# Substitutions in a minibinder designed against phosphoadenosine phosphosulfate reductase

The target is phosphoadenosine phosphosulfate reductase from Candidatus Nasuia deltocephalinicola.

Target sequence: MKKNFIDFNPFFFKIINLNYRLEFIFSNFNNFVLSNSLSFEDIFLLKLFYFKKFKIKSFYINTGKVFINIINFLNKLSHYYDISIYYPNFLLINNYINKFGLYSFYNNIILRKICCYIRKIEIYNKVIYNYNLLITGQRSNRKNKKYFLDFDKSRNLIKYNLLYDWDYKDIFYFLEKFNILLNFLYNFNYPSIGCSPCTKKIKKNNYIRKGRWWWEKSKRRECGLHI

Starting binder sequence: MSKEELIKELIKNIAKLFDLSPAESIVVLIEYELKTKDYSAEELKEIIKEVKELMKEFDIDESNEEMKELIKKLKEKIKEKE

Predicted starting complex, target first:
């Protein structure tokens, strides 16, 4: 009797189910957008739609506190992908700085969350209002369980987490296989990248979000985009 | 559905998802398996046999450069384990 050494791998179902989720979007929605943070997950999603011969609309929010290399990276990606760049309300930023100081987000979590709101969440909410479906690169983990679909009642919005069941190694295998351009900070142990003052590199074996808001005592470090 | 039918469907789905040829899709499958599992020299020899059977299944010529390179890599890995 013939033995087959190519065993069933959970990877089989990840591939098949991802194809199904992409076909579901194309069959059921005509007005959707990718929330593009320039993360490796979001860039992988851009490439997946490119393989489907579809130039997906995506948006990036320039908070005004981004790493110096981000503009160069955006310029390179914009040759291949549809990326709309949005900026927060300058008056809100100026009022925050005048009232609390430029670095007040280090002082307490409330001021940090206000900073995240005025620089990111407020403009994010304005952008997504124009769409029926928001596609995200969010993945499920033990601390933040995700499903492929989520309904945001407060925004009357359907979120579609295309990669919810993929892990880091699955995504990076294909990013390497296809020579996909990534933000160079990933080469220097920056596995989770946000605003430059709120992001640092981590040791290889550490929890990925340990490089975000590391000075805060909260067990959950998040900006409020996905609450 | 048999194991062989499921592997054939996986190869078709890899091809569909990434816009690849059947040969390129077999390379993706085998290279992913090699990165996720440590195979013995004897197991790698059986994998070469299975790759050749997949080539026949998908009507891939022995002259195909992607298949020649994959088989070469498998043989080199066998030598490292022997």
């Amino acid at each position: 009797m013939k033995k087959n050494f190519i065993d069933f791998n959970p990877f089989f179902f990840k591939i098949i189910n991802l194809n199904y989720r992409l076909e579901f979007i194309f069959s059921n929605f005509n007005n959707f957008v990718l929330s593009n943070s320039l993360s490796f997950e979001d860039i992988f999603l851009l490439k997946l739609f490119y393989f489907k011969k579809f130039k997906i609309k995506s948006f990036y929010i320039n908070t005004g506190k981004v790493f110096i290399n981000i503009i160069n990276f955006l310029n390179k990606l914009s040759h291949y992908y549809d990326i709309s760049i949005y900026y927060p309300n300058f008056l809100l930023i100026n009022n925050y700085i005048n009232k609390f100081g430029l670095y007040s987000f280090y002082n307490n979590i409330i001021l940090r969350k206000i900073c995240c709101y005025i620089r990111k969440i407020e403009i994010y909410n304005k952008v997504i209002y124009n769409y029926n479906l928001l596609i995200t690169g969010q993945r499920s983990n033990r601390k933040n369980k995700k499903y492929f679909l989520d309904f945001d009642k407060s925004r009357n919005l359907i979120k579609y987490n295309l990669l919810y069941d993929w892990d880091y190694k699955d995504i990076f295998y294909f990013l390497e296989k296809f020579n996909i351009l990534l933000n160079f900070l990933y080469n220097f142990n920056y596995p989770s990248i946000g605003c430059s003052p709120c992001t640092k590199k981590i040791k290889k074996n550490n929890y990925i979000r340990k490089g975000r808001w590391w000075w805060e005592k909260s067990k959950r470090r998040e900006c409020g985009l996905h609450i | 559905m048999s194991k062989e039918e499921l592997i054939k469907e996986l190869i078709k789905n890899i091809a569909k998802l990434f816009d690849l040829s059947p040969a390129e899709s077999i390379v993706v499958l085998i290279e992913y398996e090699l990165k996720t599992k440590d195979y013995s020299a004897e197991e790698l020899k059986e994998i070469i046999k299975e790759v050749k059977e997949l080539m026949k299944e998908f009507d891939i010529d022995e002259s195909n450069e992607e298949m020649k390179e994959l088989i070469k890599k498998l043989k080199e890995k066998i030598k490292e384990k022997e």

All structures and binding outcomes here are computational predictions, and none has been tested by experiment.

## K16Q, F18P, E33M and E53D

Following K16Q, F18P, E33M and E53D, the binder is predicted to bind far less tightly than the starting design. The mutant cannot be placed reliably on the target. In the starting design, binder F18 ends helix 1 and sits among target F44, L48, F51, F174 and F178. Proline removes the aromatic ring and can distort the helix, making it the likeliest cause. However, the other substitutions also alter contacting residues, including binder E53, which pairs with target K2. The starting design remains the current lead.

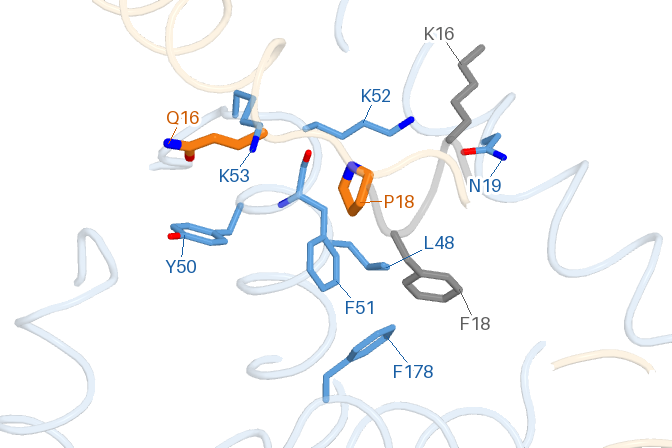
F18P and K16Q near target N19, L48, F51 and F178, with the mutant laid onto the earlier design's pose, old side chains in gray, new ones in orange and target residues in blue. The close-ups each come from a single predicted structure, whose polar contacts are dashed; a bond that most other predictions lack is treated as absent in the text.

## N13Q and D19N

Predicted binding after N13Q and D19N is on par with that of the current lead. Binder Q13 preserves the contact with target I16 and the hydrogen bonds to target N19. Neutralizing binder D19 removes its salt bridge to target K53 but keeps the contact with target F51, suggesting that this charge pair is dispensable here. Neither substitution is kept.

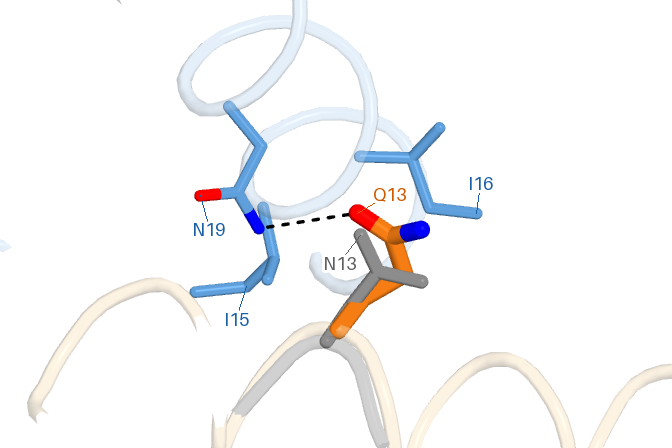
N13Q beside target I15, I16 and N19.

## L17I and V28D

The L17I/V28D mutant behaves as a severely compromised binder in the prediction and is discarded. No dependable bound structure emerges. In the current lead, binder L17 rests against target I15, L18, N19 and L48, while V28 in helix 2 meets target F174. Isoleucine branches closer to the backbone and may fit poorly, and aspartate would put a charge against an aromatic ring. Either could be responsible.

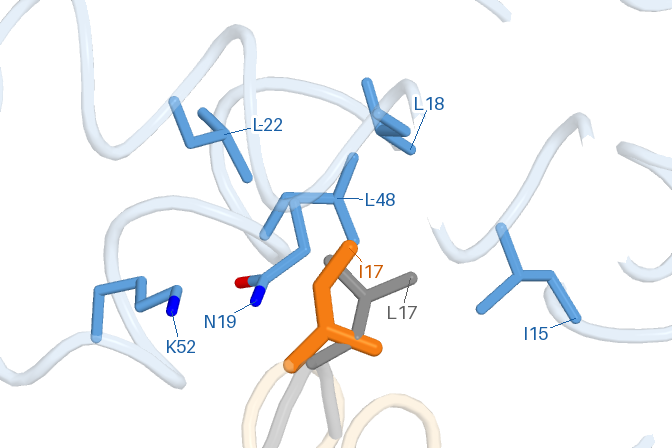
L17I with target I15, L18, N19 and L48.

## L6I, D19E, E31Y and E46A

The mutant carrying L6I, D19E, E31Y and E46A is predicted to bind worse and is not retained. Binder position 6 trades target F8 for F12, and E19 pairs with target K52, giving up F51 and K53. Binder Y31 lies against target Y173 but cannot form the salt bridge to target K177, while A46 no longer reaches target F5. The new contacts apparently fail to offset these losses.

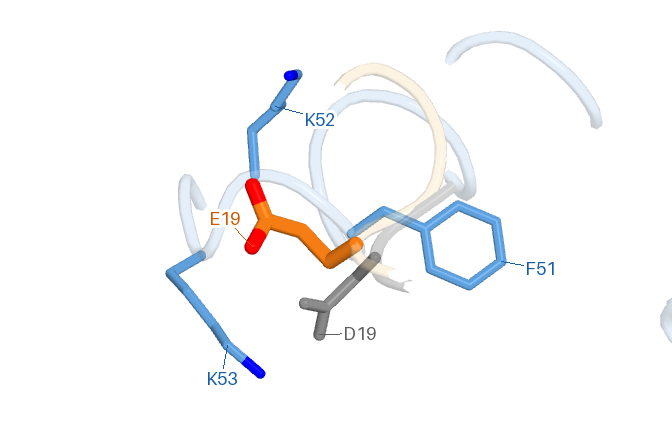
D19E near target F51, K52 and K53.

## F18Y and E43R

With F18Y and E43R, the binder is expected to bind much less tightly than the current lead, which stays in place. Its position on the target becomes uncertain. Tyrosine adds a hydroxyl to the ring that occupies the target's hydrophobic pocket around F44 and F174, where a polar group may be costly to bury. E43R also reverses a charge in binder helix 3 beside target F5, so the effect cannot be assigned to F18Y alone.

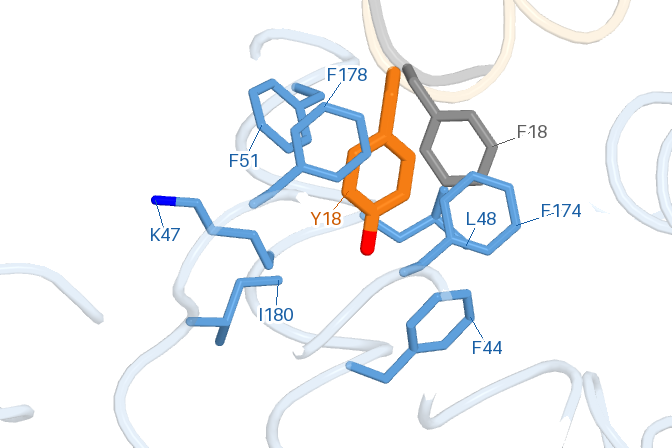
F18Y among target F44, L48, F51, F174 and F178.

## L6M and E33K

Modelled binding after L6M and E33K is better than that of the current lead. Binder M6 retains the leucine's contact with target F8 and also reaches F12, as suits a long, flexible, nonpolar side chain. Binder E33 only grazes the target, whereas K33 lies along target I6 and D7 and hydrogen bonds to the D7 backbone. Lysine may also be a better neighbor for that acidic residue. Although binder K3 loses its hydrogen bonds to the target backbone, this mutant becomes the current lead.

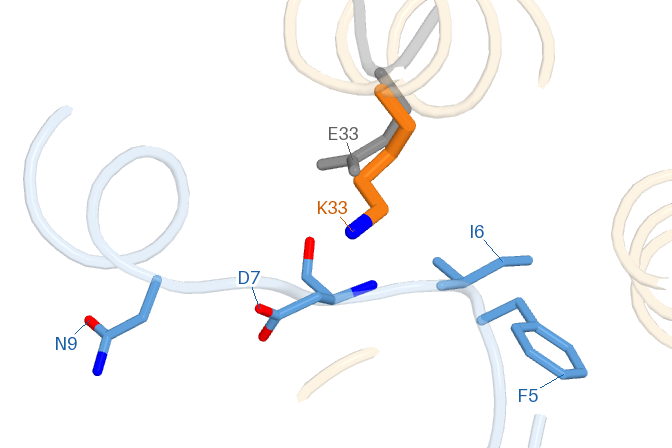
E33K beside target F5, I6, D7 and N9.

## L17W, F18W, E46Y and L54F

The L17W/F18W/E46Y/L54F mutant is modelled as a greatly weakened binder and is set aside. The prediction does not settle on a binding mode. Adjacent tryptophans may be too bulky for the target surface around L48 that accommodates binder L17 and F18. Helix 3 also gains larger side chains, at position 46 beside target F5 and at position 54, which has no consistent target contact in the current lead.

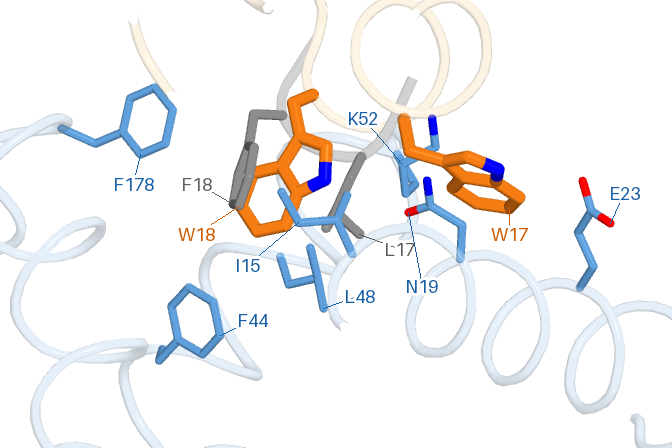
F18W and L17W near target I15, F44, L48 and F178.

## L17Y, E46P, I47E and V51A

The mutant combining L17Y, E46P, I47E and V51A is predicted to bind far worse and is dropped. It yields no trustworthy complex. Tyrosine may crowd the leucine's site beside target I15 and L48. In binder helix 3, where E46 and I47 touch target F5, proline interrupts backbone hydrogen bonding and glutamate replaces a hydrophobic side chain. Together with the smaller A51, these changes could destabilize the binder itself.

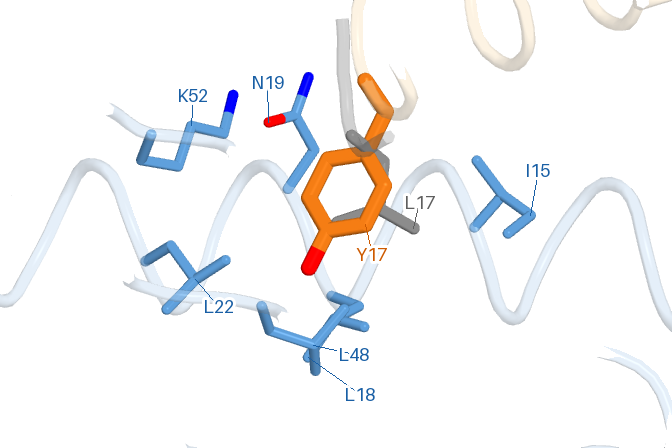
L17Y with target I15, L18, N19 and L48.

## N13Q and I30A

Following N13Q and I30A, the binder is predicted to bind about as tightly as the current lead. Binder Q13 again reproduces the asparagine's interactions with target I16 and N19. Shortening binder I30 removes its contact with target I6, which seems to contribute little. The current lead is unchanged.

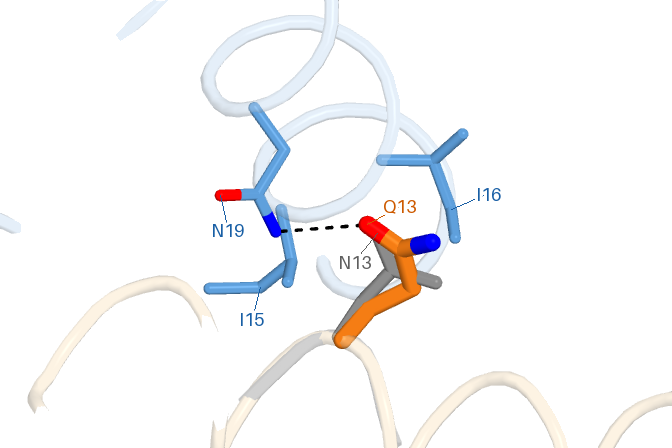
N13Q next to target I15, I16 and N19.

## Y32A and Y39F

Computed binding after Y32A and Y39F is far worse than that of the current lead, and both are rejected. Binder A32 still touches target F11 and adds F12, but offers much less surface than a tyrosine ring. In the following loop, binder F39 lacks the hydroxyl with which Y39 hydrogen bonds to the backbone of target F5. At least one of these tyrosines therefore appears important.

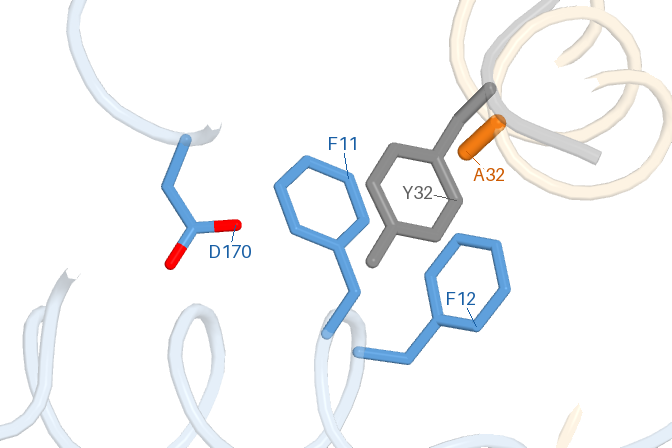
Y32A with target F11, F12 and D170.

## N13Q and K49E

In the prediction, the N13Q/K49E mutant behaves as a binder equivalent to the current lead and does not replace it. Binder Q13 maintains the hydrogen bonds to target N19. Neither lysine nor glutamate at binder position 49 engages the target consistently, which probably explains why the charge reversal is tolerated.

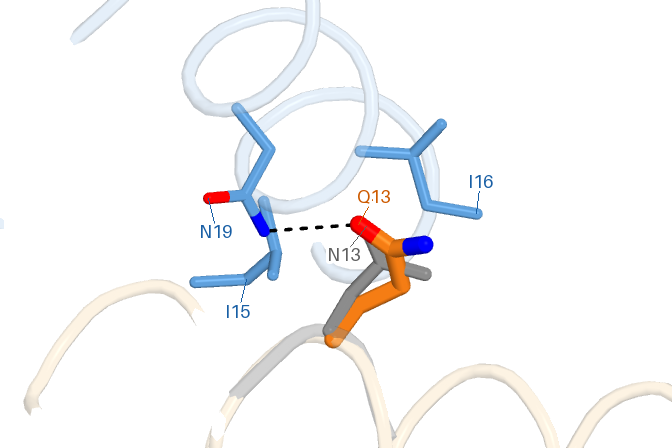
N13Q alongside target I15, I16 and N19.

## F18L and E46S

The F18L/E46S mutant is expected to bind much worse and is not pursued. Binder L18 still meets target F51, F174 and F178 but loses F44 and L48. Binder S46 preserves the contact with target F5, while M6 loses target F12. Incomplete filling of the pocket is the most plausible explanation, suggesting that position 18 needs the size and shape of phenylalanine as well as its hydrophobicity.

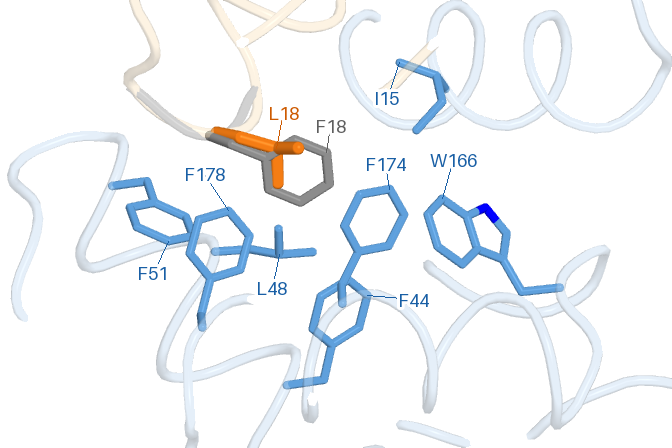
F18L among target F44, L48, F51, F174 and F178.

## E31D and K35D

After E31D and K35D, the binder is expected to bind roughly as tightly as the current lead. The shorter binder D31 still forms the salt bridge to target K177, and D35 adds a hydrogen bond to its contact with target Y173. Losses elsewhere, including the contact between binder V28 and target F174, may cancel that gain. Neither substitution is carried forward.

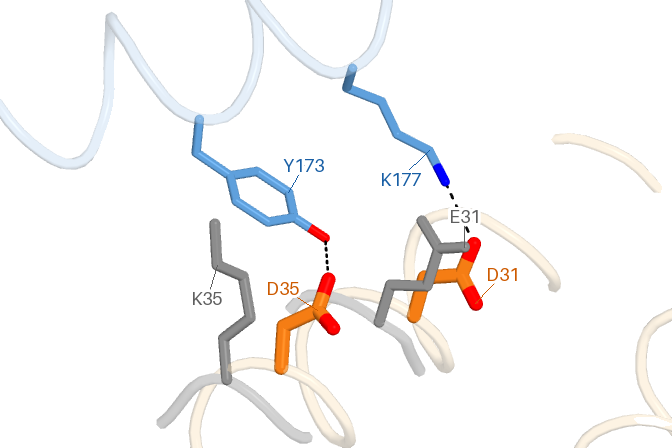
E31D and K35D beside target Y173 and K177.

## M6L and E43F

Predicted binding after M6L and E43F is worse than that of the current lead, which is retained. Restoring leucine at binder position 6 keeps target F8 but loses F12, while binder F43 touches target F5 as the glutamate does. This is consistent with a benefit from methionine's reach, although E43F may also contribute to the decline.

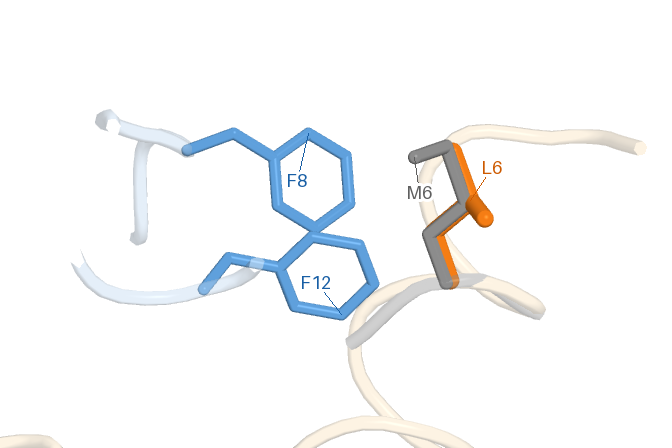
M6L near target F8 and F12.

## K3Q, K35Y, T36V and I47L

The K3Q/K35Y/T36V/I47L mutant is modelled as an improved binder and becomes the current lead. Binder Q3 hydrogen bonds to the backbone of target K3, replacing a lysine that only brushes target K2 and F8. Binder Y35 keeps the contact with target Y173, extends to K169 and hydrogen bonds to that residue's backbone. Both substitutions remove positive charge near target lysines, which may help. Binder V36 makes no steady contact and L47 loses target F5, so the contacts point to positions 3 and 35 without isolating either.

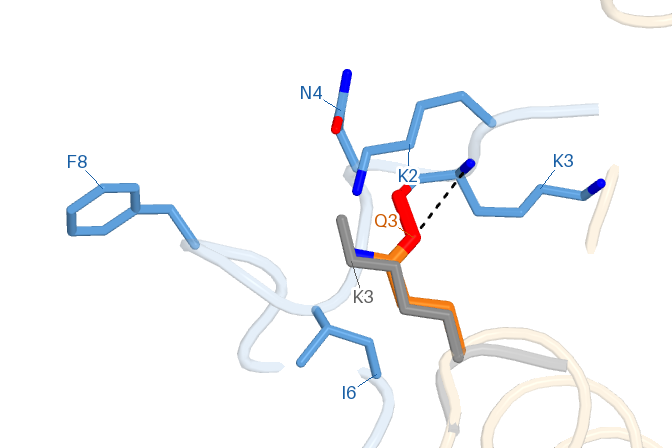
K3Q near target K2, K3, N4, I6 and F8.

## E46L and E50L

The E46L/E50L mutant is predicted to bind better than the current lead and replaces it. Binder E46 has no stable contact in the preceding design, whereas L46 rests against target F5. Binder position 50 moves from target K3 to F8. Leucine favors helices and plausibly covers these aromatic rings better than glutamate does. Binder M6 also gains target F8 and N9, while Y35 loses its hydrogen bond to target K169.

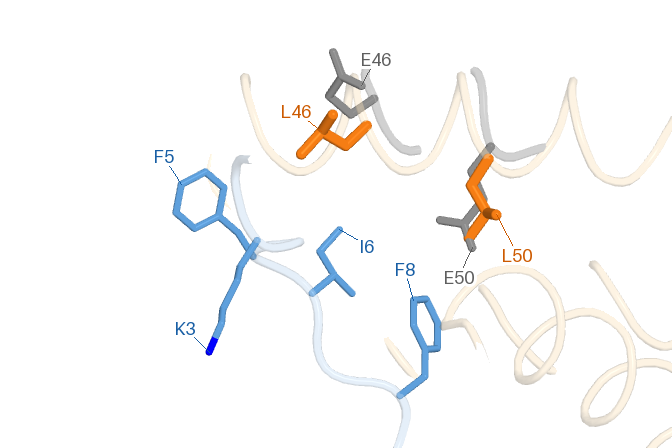
E50L and E46L with target K3, F5, I6 and F8.

## Final design

The best design carries K3Q, L6M, E33K, K35Y, T36V, E46L, I47L and E50L. It is predicted to bind far better than the starting design, with a confidently modelled interface.

Final binder sequence: MSQEEMIKELIKNIAKLFDLSPAESIVVLIEYKLYVKDYSAEELKLLIKLVKELMKEFDIDESNEEMKELIKKLKEKIKEKE

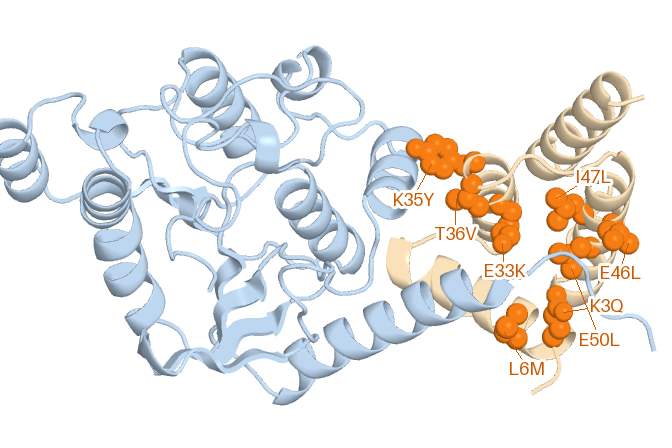
The whole final complex, with the target in pale blue, the binder in pale orange and side chains that differ from the start as orange spheres.

## What the target favors in a binder

The predictions favor close hydrophobic complementarity. Binder F18 fills the pocket formed by target F44, L48, F51, F174 and F178, flanked by binder L17 and V28. Every mutant altering these binder positions has much weaker predicted binding, though each carries other substitutions too. Phenylalanine at 18, leucine at 17 and valine at 28 are thus the safest choices, along with the tyrosines at 32 and 39.

Predicted gains center on the target's N-terminal region, where F5, I6, F8 and F12 suit nonpolar side chains such as binder M6, L46 and L50. Hydrogen bonds from binder Q3 and K33 to the nearby target backbone accompany this packing. On another part of the interface, binder Y35 covers target K169 and Y173, and an acidic residue at 31 pairs with target K177.

Binder position 13 accepts either amide side chain, and positions 30 and 49 appear permissive. The predictions argue against proline within the helices, charge at binder position 28, and larger, smaller or more polar replacements for binder F18.